Antibody Fv variants against a zinc-ribbon 15 domain-containing protein

The target was a zinc-ribbon 15 domain-containing protein, possibly a single domain of a longer chain. The site lay mainly on its strands and extended onto neighboring loops and a helix.

Target sequence: MIFIGSIAQGQKDLGFIQTLICKKCGRYSSVSVFMVYTYFSFFFIPLFKWGKKYYAVSNCCQTTFSIPDEIGKAIARGEAVTLREDDLEIVGTSVSYAHCPDCGFLLSSEYTYCPKCGRKL

Starting Fv sequence: VH: EVQLVQSGAEVKKPGASVKVSCKASGYTFTFHEIHWVRQAPGQGLEWIGGIDLEDDITIYRRKFQGRVTMTADTSTSTVYMELSSLRSEDTAVYYCAREDVGALGYWGQGTLVTVSS VL: DVQVTQSPSSLSASVGDRVTITCRSSQSISRFGGKDYLSWYLHKPGKAPQLLIYEASNRLSGVPDRFSGSGSGTDFTLTISSLQPEDFATYYCMQDLYARFTFGQGTKVEIK

All structures were modelled, and every statement about binding came from a predicted score for the interface, not from a measurement. Binder residues are marked HC (heavy chain) or LC (light chain), and unmarked residues belong to the target. Numbering is sequential along each chain and follows no antibody scheme. Each mutant was made from and compared with the incumbent, the best design up to that point.

The first mutant combined D to W at HC position 55 with G to R at LC position 34. The aspartate had formed salt bridges with target K52 and K73 and a backbone hydrogen bond to R77, while the glycine had no stable contact. Predicted binding was greatly reduced, and the starting design was kept. No reliable pose was obtained. Placing a bulky neutral ring beside the lysines probably cost charge pairing, although the new arginine may also have interfered.

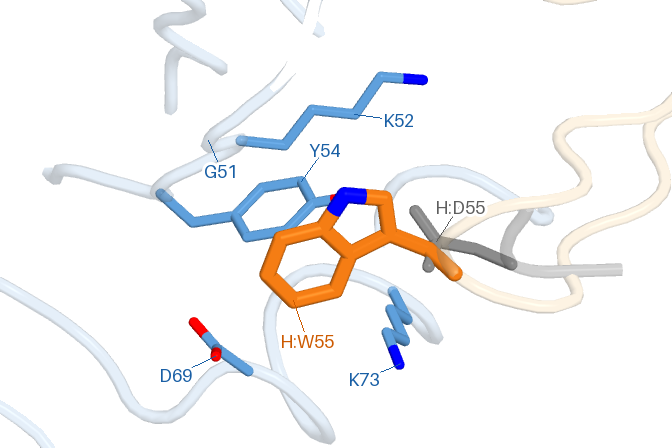
D to W at HC position 55 near target K52 and K73, with the old side chain gray, the new one orange and target residues blue. Only one of the repeated predictions is pictured each time, with dashes for its possible hydrogen bonds; only those that persist from model to model count as bonds in the text.

Next, D to Q at HC position 52 was paired with F to H at LC position 32. The aspartate had formed a salt bridge with K52, and the phenylalanine had rested against target F34, V57 and H99. This mutant was inferior by the score and was dropped. Its placement on the target was uncertain, but either the lost charge or the more polar ring could have been responsible.

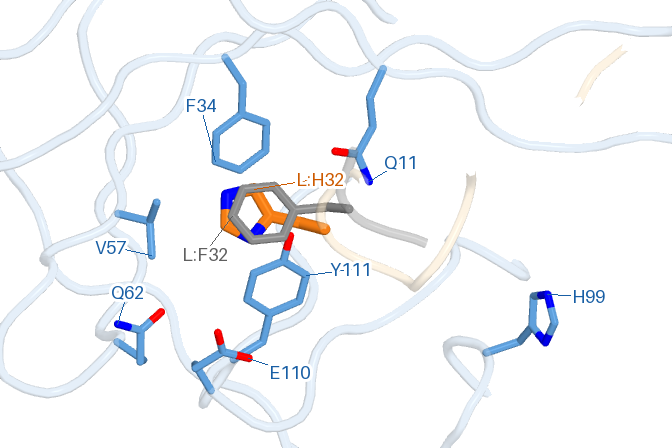
F to H at LC position 32, with target Q11, F34, V57 and H99.

A single substitution followed, G to I at LC position 33, where the glycine had only grazed target Q11 and H99. Predicted binding was improved, and the mutant became the incumbent. The isoleucine lay against Q9, G10 and Q11 and made a backbone hydrogen bond to Q11. Neighboring LC F32 gained contact with V36, Y55 and T64, while HC H32 lost a hydrogen bond to the L47 backbone. The aliphatic side chain probably filled vacant space and steadied the loop.

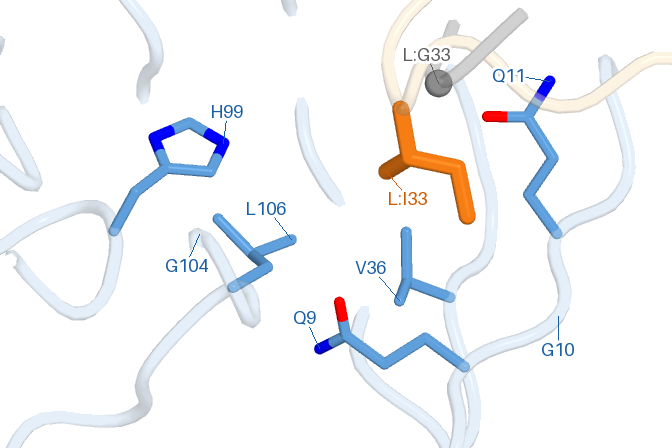
G to I at LC position 33, with target Q9, G10 and Q11.

The fourth mutant carried T to R at HC position 58 and A to S at LC position 99. The threonine had no persistent contact, and the alanine had shared a backbone-to-backbone hydrogen bond with D13. Predicted binding was essentially unchanged, so the incumbent stayed. The arginine found no partner, and the serine kept the bond to D13, as expected for an interaction that needs no side chain.

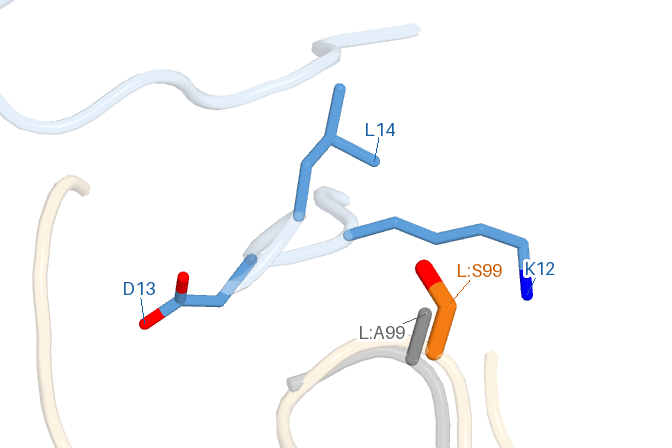
A to S at LC position 99, with target K12, D13 and L14.

R to H at LC position 31 was then combined with F to L at LC position 32. The arginine had formed a salt bridge with D13 and touched F34, and the phenylalanine had sat among F34, V36, Y55, V57, T64 and L106. By the score the pair was inferior, and it was not kept. The histidine only brushed Q11, and the leucine no longer reached V36 or T64. Both lost polar contact and poorer filling of this largely hydrophobic patch may have contributed.

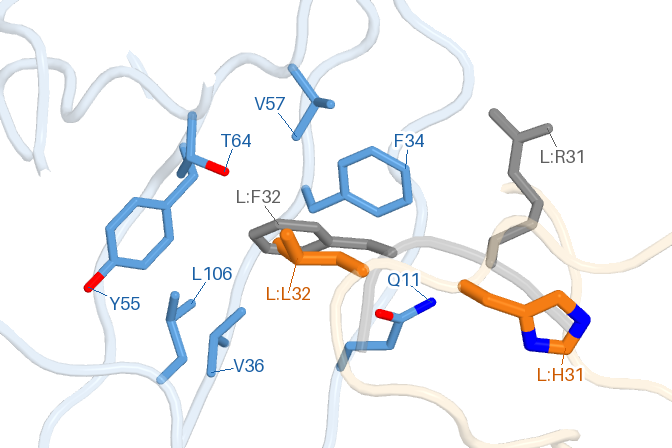
R to H at LC position 31 and F to L at LC position 32, with target Q11, F34, V36 and V57.

The sixth mutant had S to T at LC position 61, where the serine had touched I45. Predicted binding stayed about level, and the incumbent was retained. The threonine kept that contact and added a hydrogen bond to the F43 backbone, which perhaps did little more than replace a bond to water.

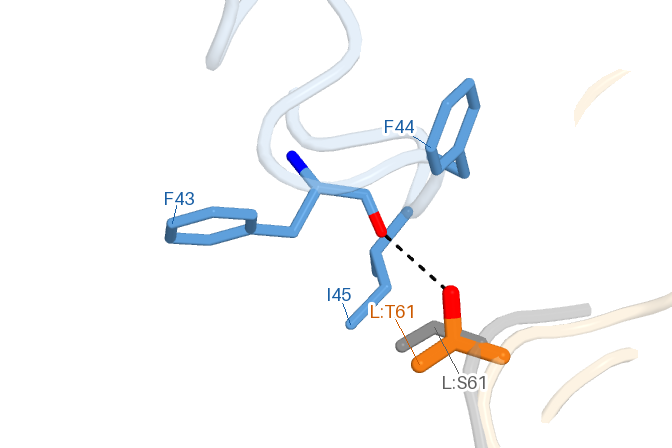
S to T at LC position 61, with target F43, F44 and I45.

Another mutant joined K to M at LC position 35 with Y to L at LC position 37. The lysine had hydrogen-bonded to the Q9 backbone, while the tyrosine had covered G10 and Q11 and bonded to the Q11 backbone. The result was comparable by the score, and neither substitution was adopted. The methionine lay along Q9, G10 and Q11, whereas the leucine scarcely reached Q11. New packing may have offset the lost hydrogen bonds.

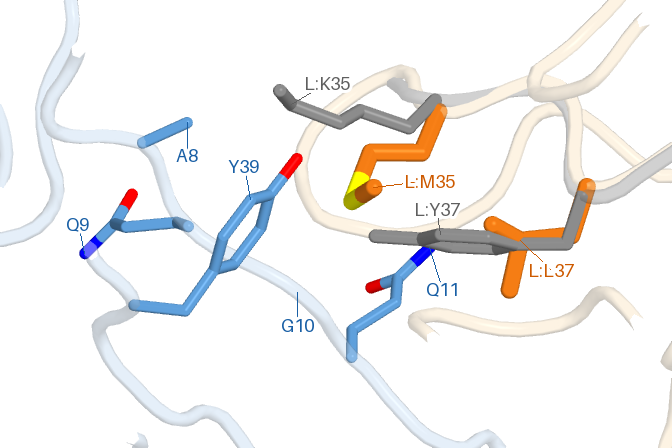
K to M at LC position 35 and Y to L at LC position 37, with target Q9, G10 and Q11.

In the eighth mutant, F to K at HC position 31 accompanied I to L at LC position 33. The phenylalanine had made only marginal contact with K49, and the isoleucine had lain against Q9 through Q11. This design was superior by the score, and both substitutions were carried forward. The lysine made no lasting contact, while the leucine kept Q9 and Q11 and exchanged G10 for V36. Elsewhere, HC D56 gained a backbone hydrogen bond to R77, and LC Y54 met P46. Leucine's reach toward the hydrophobic patch was a plausible cause, although neither substitution was tested alone.

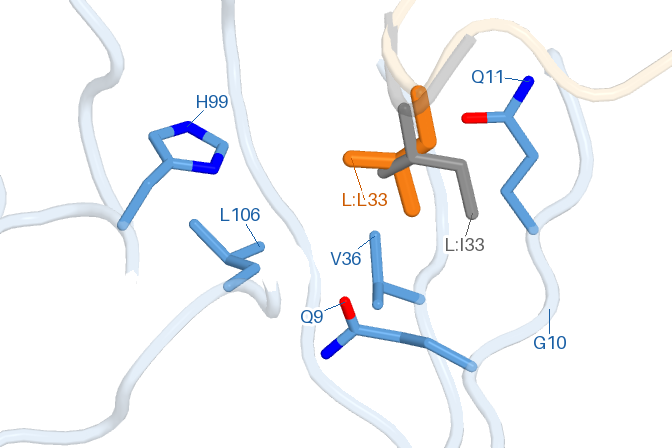
I to L at LC position 33, with target Q9, Q11 and V36.

L to R at LC position 33 was next tested with E to N at LC position 55. The leucine had contacted Q9, Q11 and V36, and the glutamate had hydrogen-bonded to Y39. Predicted binding was sharply reduced, and the incumbent stood. The complex could not be modelled with confidence. A charge beside V36 may have been poorly tolerated, and the shorter asparagine may have fallen short of Y39.

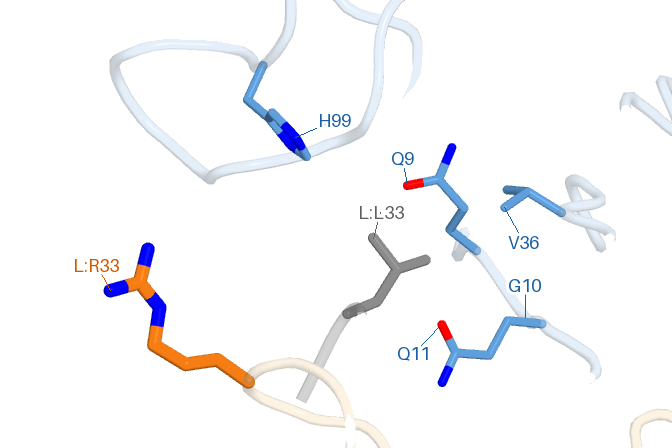
L to R at LC position 33, laid onto the earlier design's pose, with target Q9, Q11 and V36.

The tenth mutant combined V to F at HC position 101 with L to H at LC position 33. The valine had rested on Y39 and P46, and the leucine on Q9, Q11 and V36. It proved far inferior by the score and was discarded. With no dependable pose, the cause was unresolved, but crowding by the phenylalanine and a polar ring in place of leucine were both plausible.

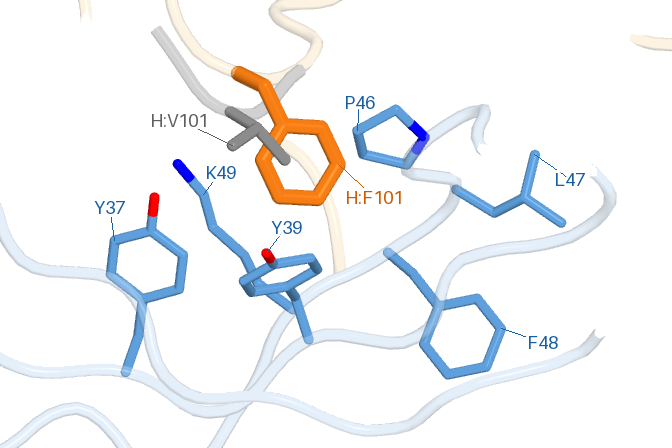
V to F at HC position 101, with target Y37, Y39 and P46.

R to T at LC position 31 was then paired with Y to S at LC position 98. The arginine had engaged D13 and F34, and the tyrosine had lain against D13 and G15. Predicted binding was reduced, leaving the incumbent in place. The threonine hydrogen-bonded to Q11 without replacing the salt bridge, and the serine retained only a backbone bond to D13. Both short side chains probably left this part of the site less well covered.

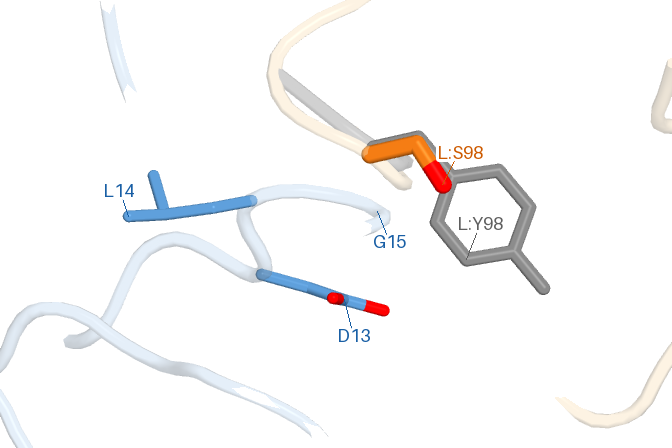
Y to S at LC position 98, with target D13, L14 and G15.

The twelfth mutant carried V to L at HC position 101 and Y to F at LC position 37. The valine had touched Y39 and P46, and the tyrosine had hydrogen-bonded to the Q11 backbone. The pair was inferior by the score and was set aside. The leucine added contact with target Y37, the phenylalanine kept its packing without the hydrogen bond, and LC Y54 lost contact with P46. The missing hydroxyl may have mattered, but its loss had been tolerated alongside LC M35, so extra bulk at HC position 101 was at least as likely a cause.

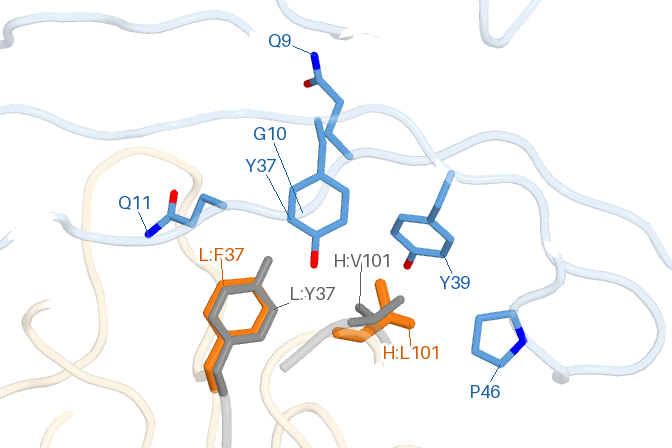
V to L at HC position 101 and Y to F at LC position 37, with target Q11, Y37, Y39 and P46.

I to S at LC position 29 was tested together with Y to L at LC position 98. The isoleucine had no regular target contact, and the tyrosine had touched D13 and G15, with a backbone bond to D13. Predicted binding was improved, making this mutant the incumbent. The serine grazed Q11, and the leucine contacted only G15, so local contacts did not explain the gain. However, LC R31 now hydrogen-bonded to S32 and N59, and LC L33 reached L106, suggesting that their loop had settled differently.

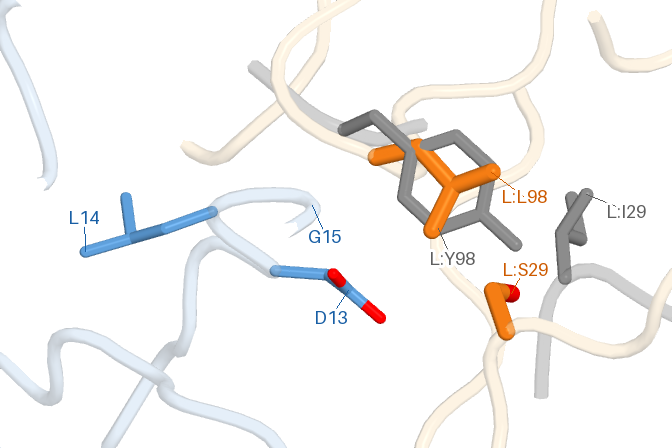
Y to L at LC position 98 and I to S at LC position 29, with target D13, L14 and G15.

The next substitution was A to Y at LC position 99, where the alanine had touched L14 and bonded to the D13 backbone. The score registered no clear difference, and alanine was kept. The tyrosine preserved those interactions, reached K12 and A76, and hydrogen-bonded to the A76 backbone. As with serine earlier, the side chain appeared to matter little here.

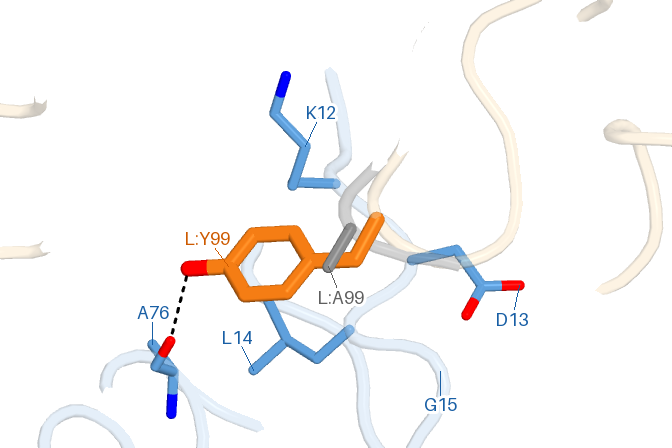
A to Y at LC position 99, with target K12, D13, L14 and A76.

E to W at HC position 33 was combined with Y to I at LC position 54, in the framework. The glutamate had lightly touched K12, and the tyrosine had hydrogen-bonded to the F44 backbone. Predicted binding was reduced, and the mutant was rejected. The tryptophan only skimmed K49, the isoleucine had no stable contact, and the salt bridge of HC E99 moved from K49 to K12. The lost hydrogen bond or the rearranged charges could have accounted for the decline.

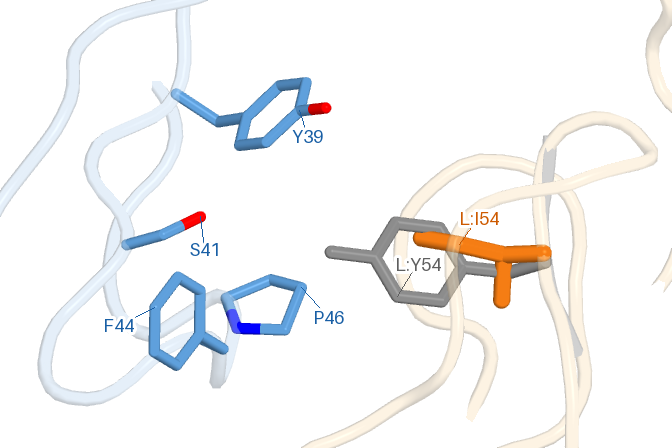
Y to I at LC position 54, with target Y39, F44 and P46.

The best design overall was the thirteenth mutant, which had a confidently modelled interface and was far superior to the start by the score. Its net substitutions were F to K at HC position 31, I to S at LC position 29, G to L at LC position 33 and Y to L at LC position 98.

Final sequence: VH: EVQLVQSGAEVKKPGASVKVSCKASGYTFTKHEIHWVRQAPGQGLEWIGGIDLEDDITIYRRKFQGRVTMTADTSTSTVYMELSSLRSEDTAVYYCAREDVGALGYWGQGTLVTVSS VL: DVQVTQSPSSLSASVGDRVTITCRSSQSSSRFLGKDYLSWYLHKPGKAPQLLIYEASNRLSGVPDRFSGSGSGTDFTLTISSLQPEDFATYYCMQDLLARFTFGQGTKVEIK

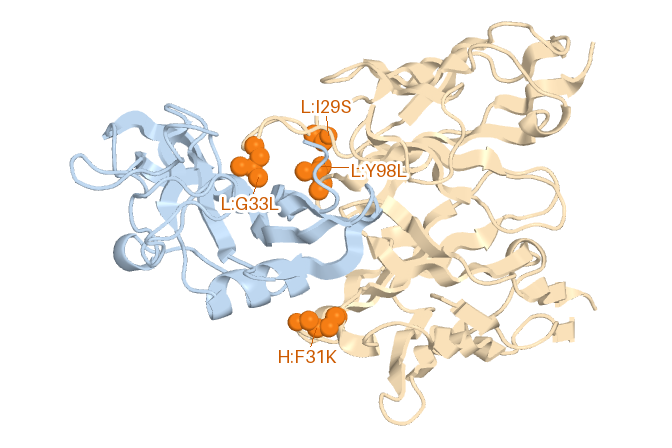
The whole final complex, with the target pale blue, the binder pale orange and side chains that differ from the start as orange spheres.

Overall, the predictions favored hydrophobic cover of the target's strands, with phenylalanine at LC position 32 on the patch around F34, V36 and V57, and leucine or isoleucine at LC position 33 beside Q11. They also favored keeping arginine at LC position 31, a compact valine at HC position 101 against Y39 and P46, and acidic residues at HC positions 52 and 55 facing K52 and K73. LC Y37, LC Y54 and LC E55 supplied hydrogen bonds. Leucine suited LC position 98 alongside LC S29, and LC position 99 tolerated varied side chains. The predictions disfavored glycine, arginine or histidine at LC position 33, shorter residues at LC position 31, more bulk at HC position 101 and removal of the HC acids, although most of this evidence came from paired substitutions.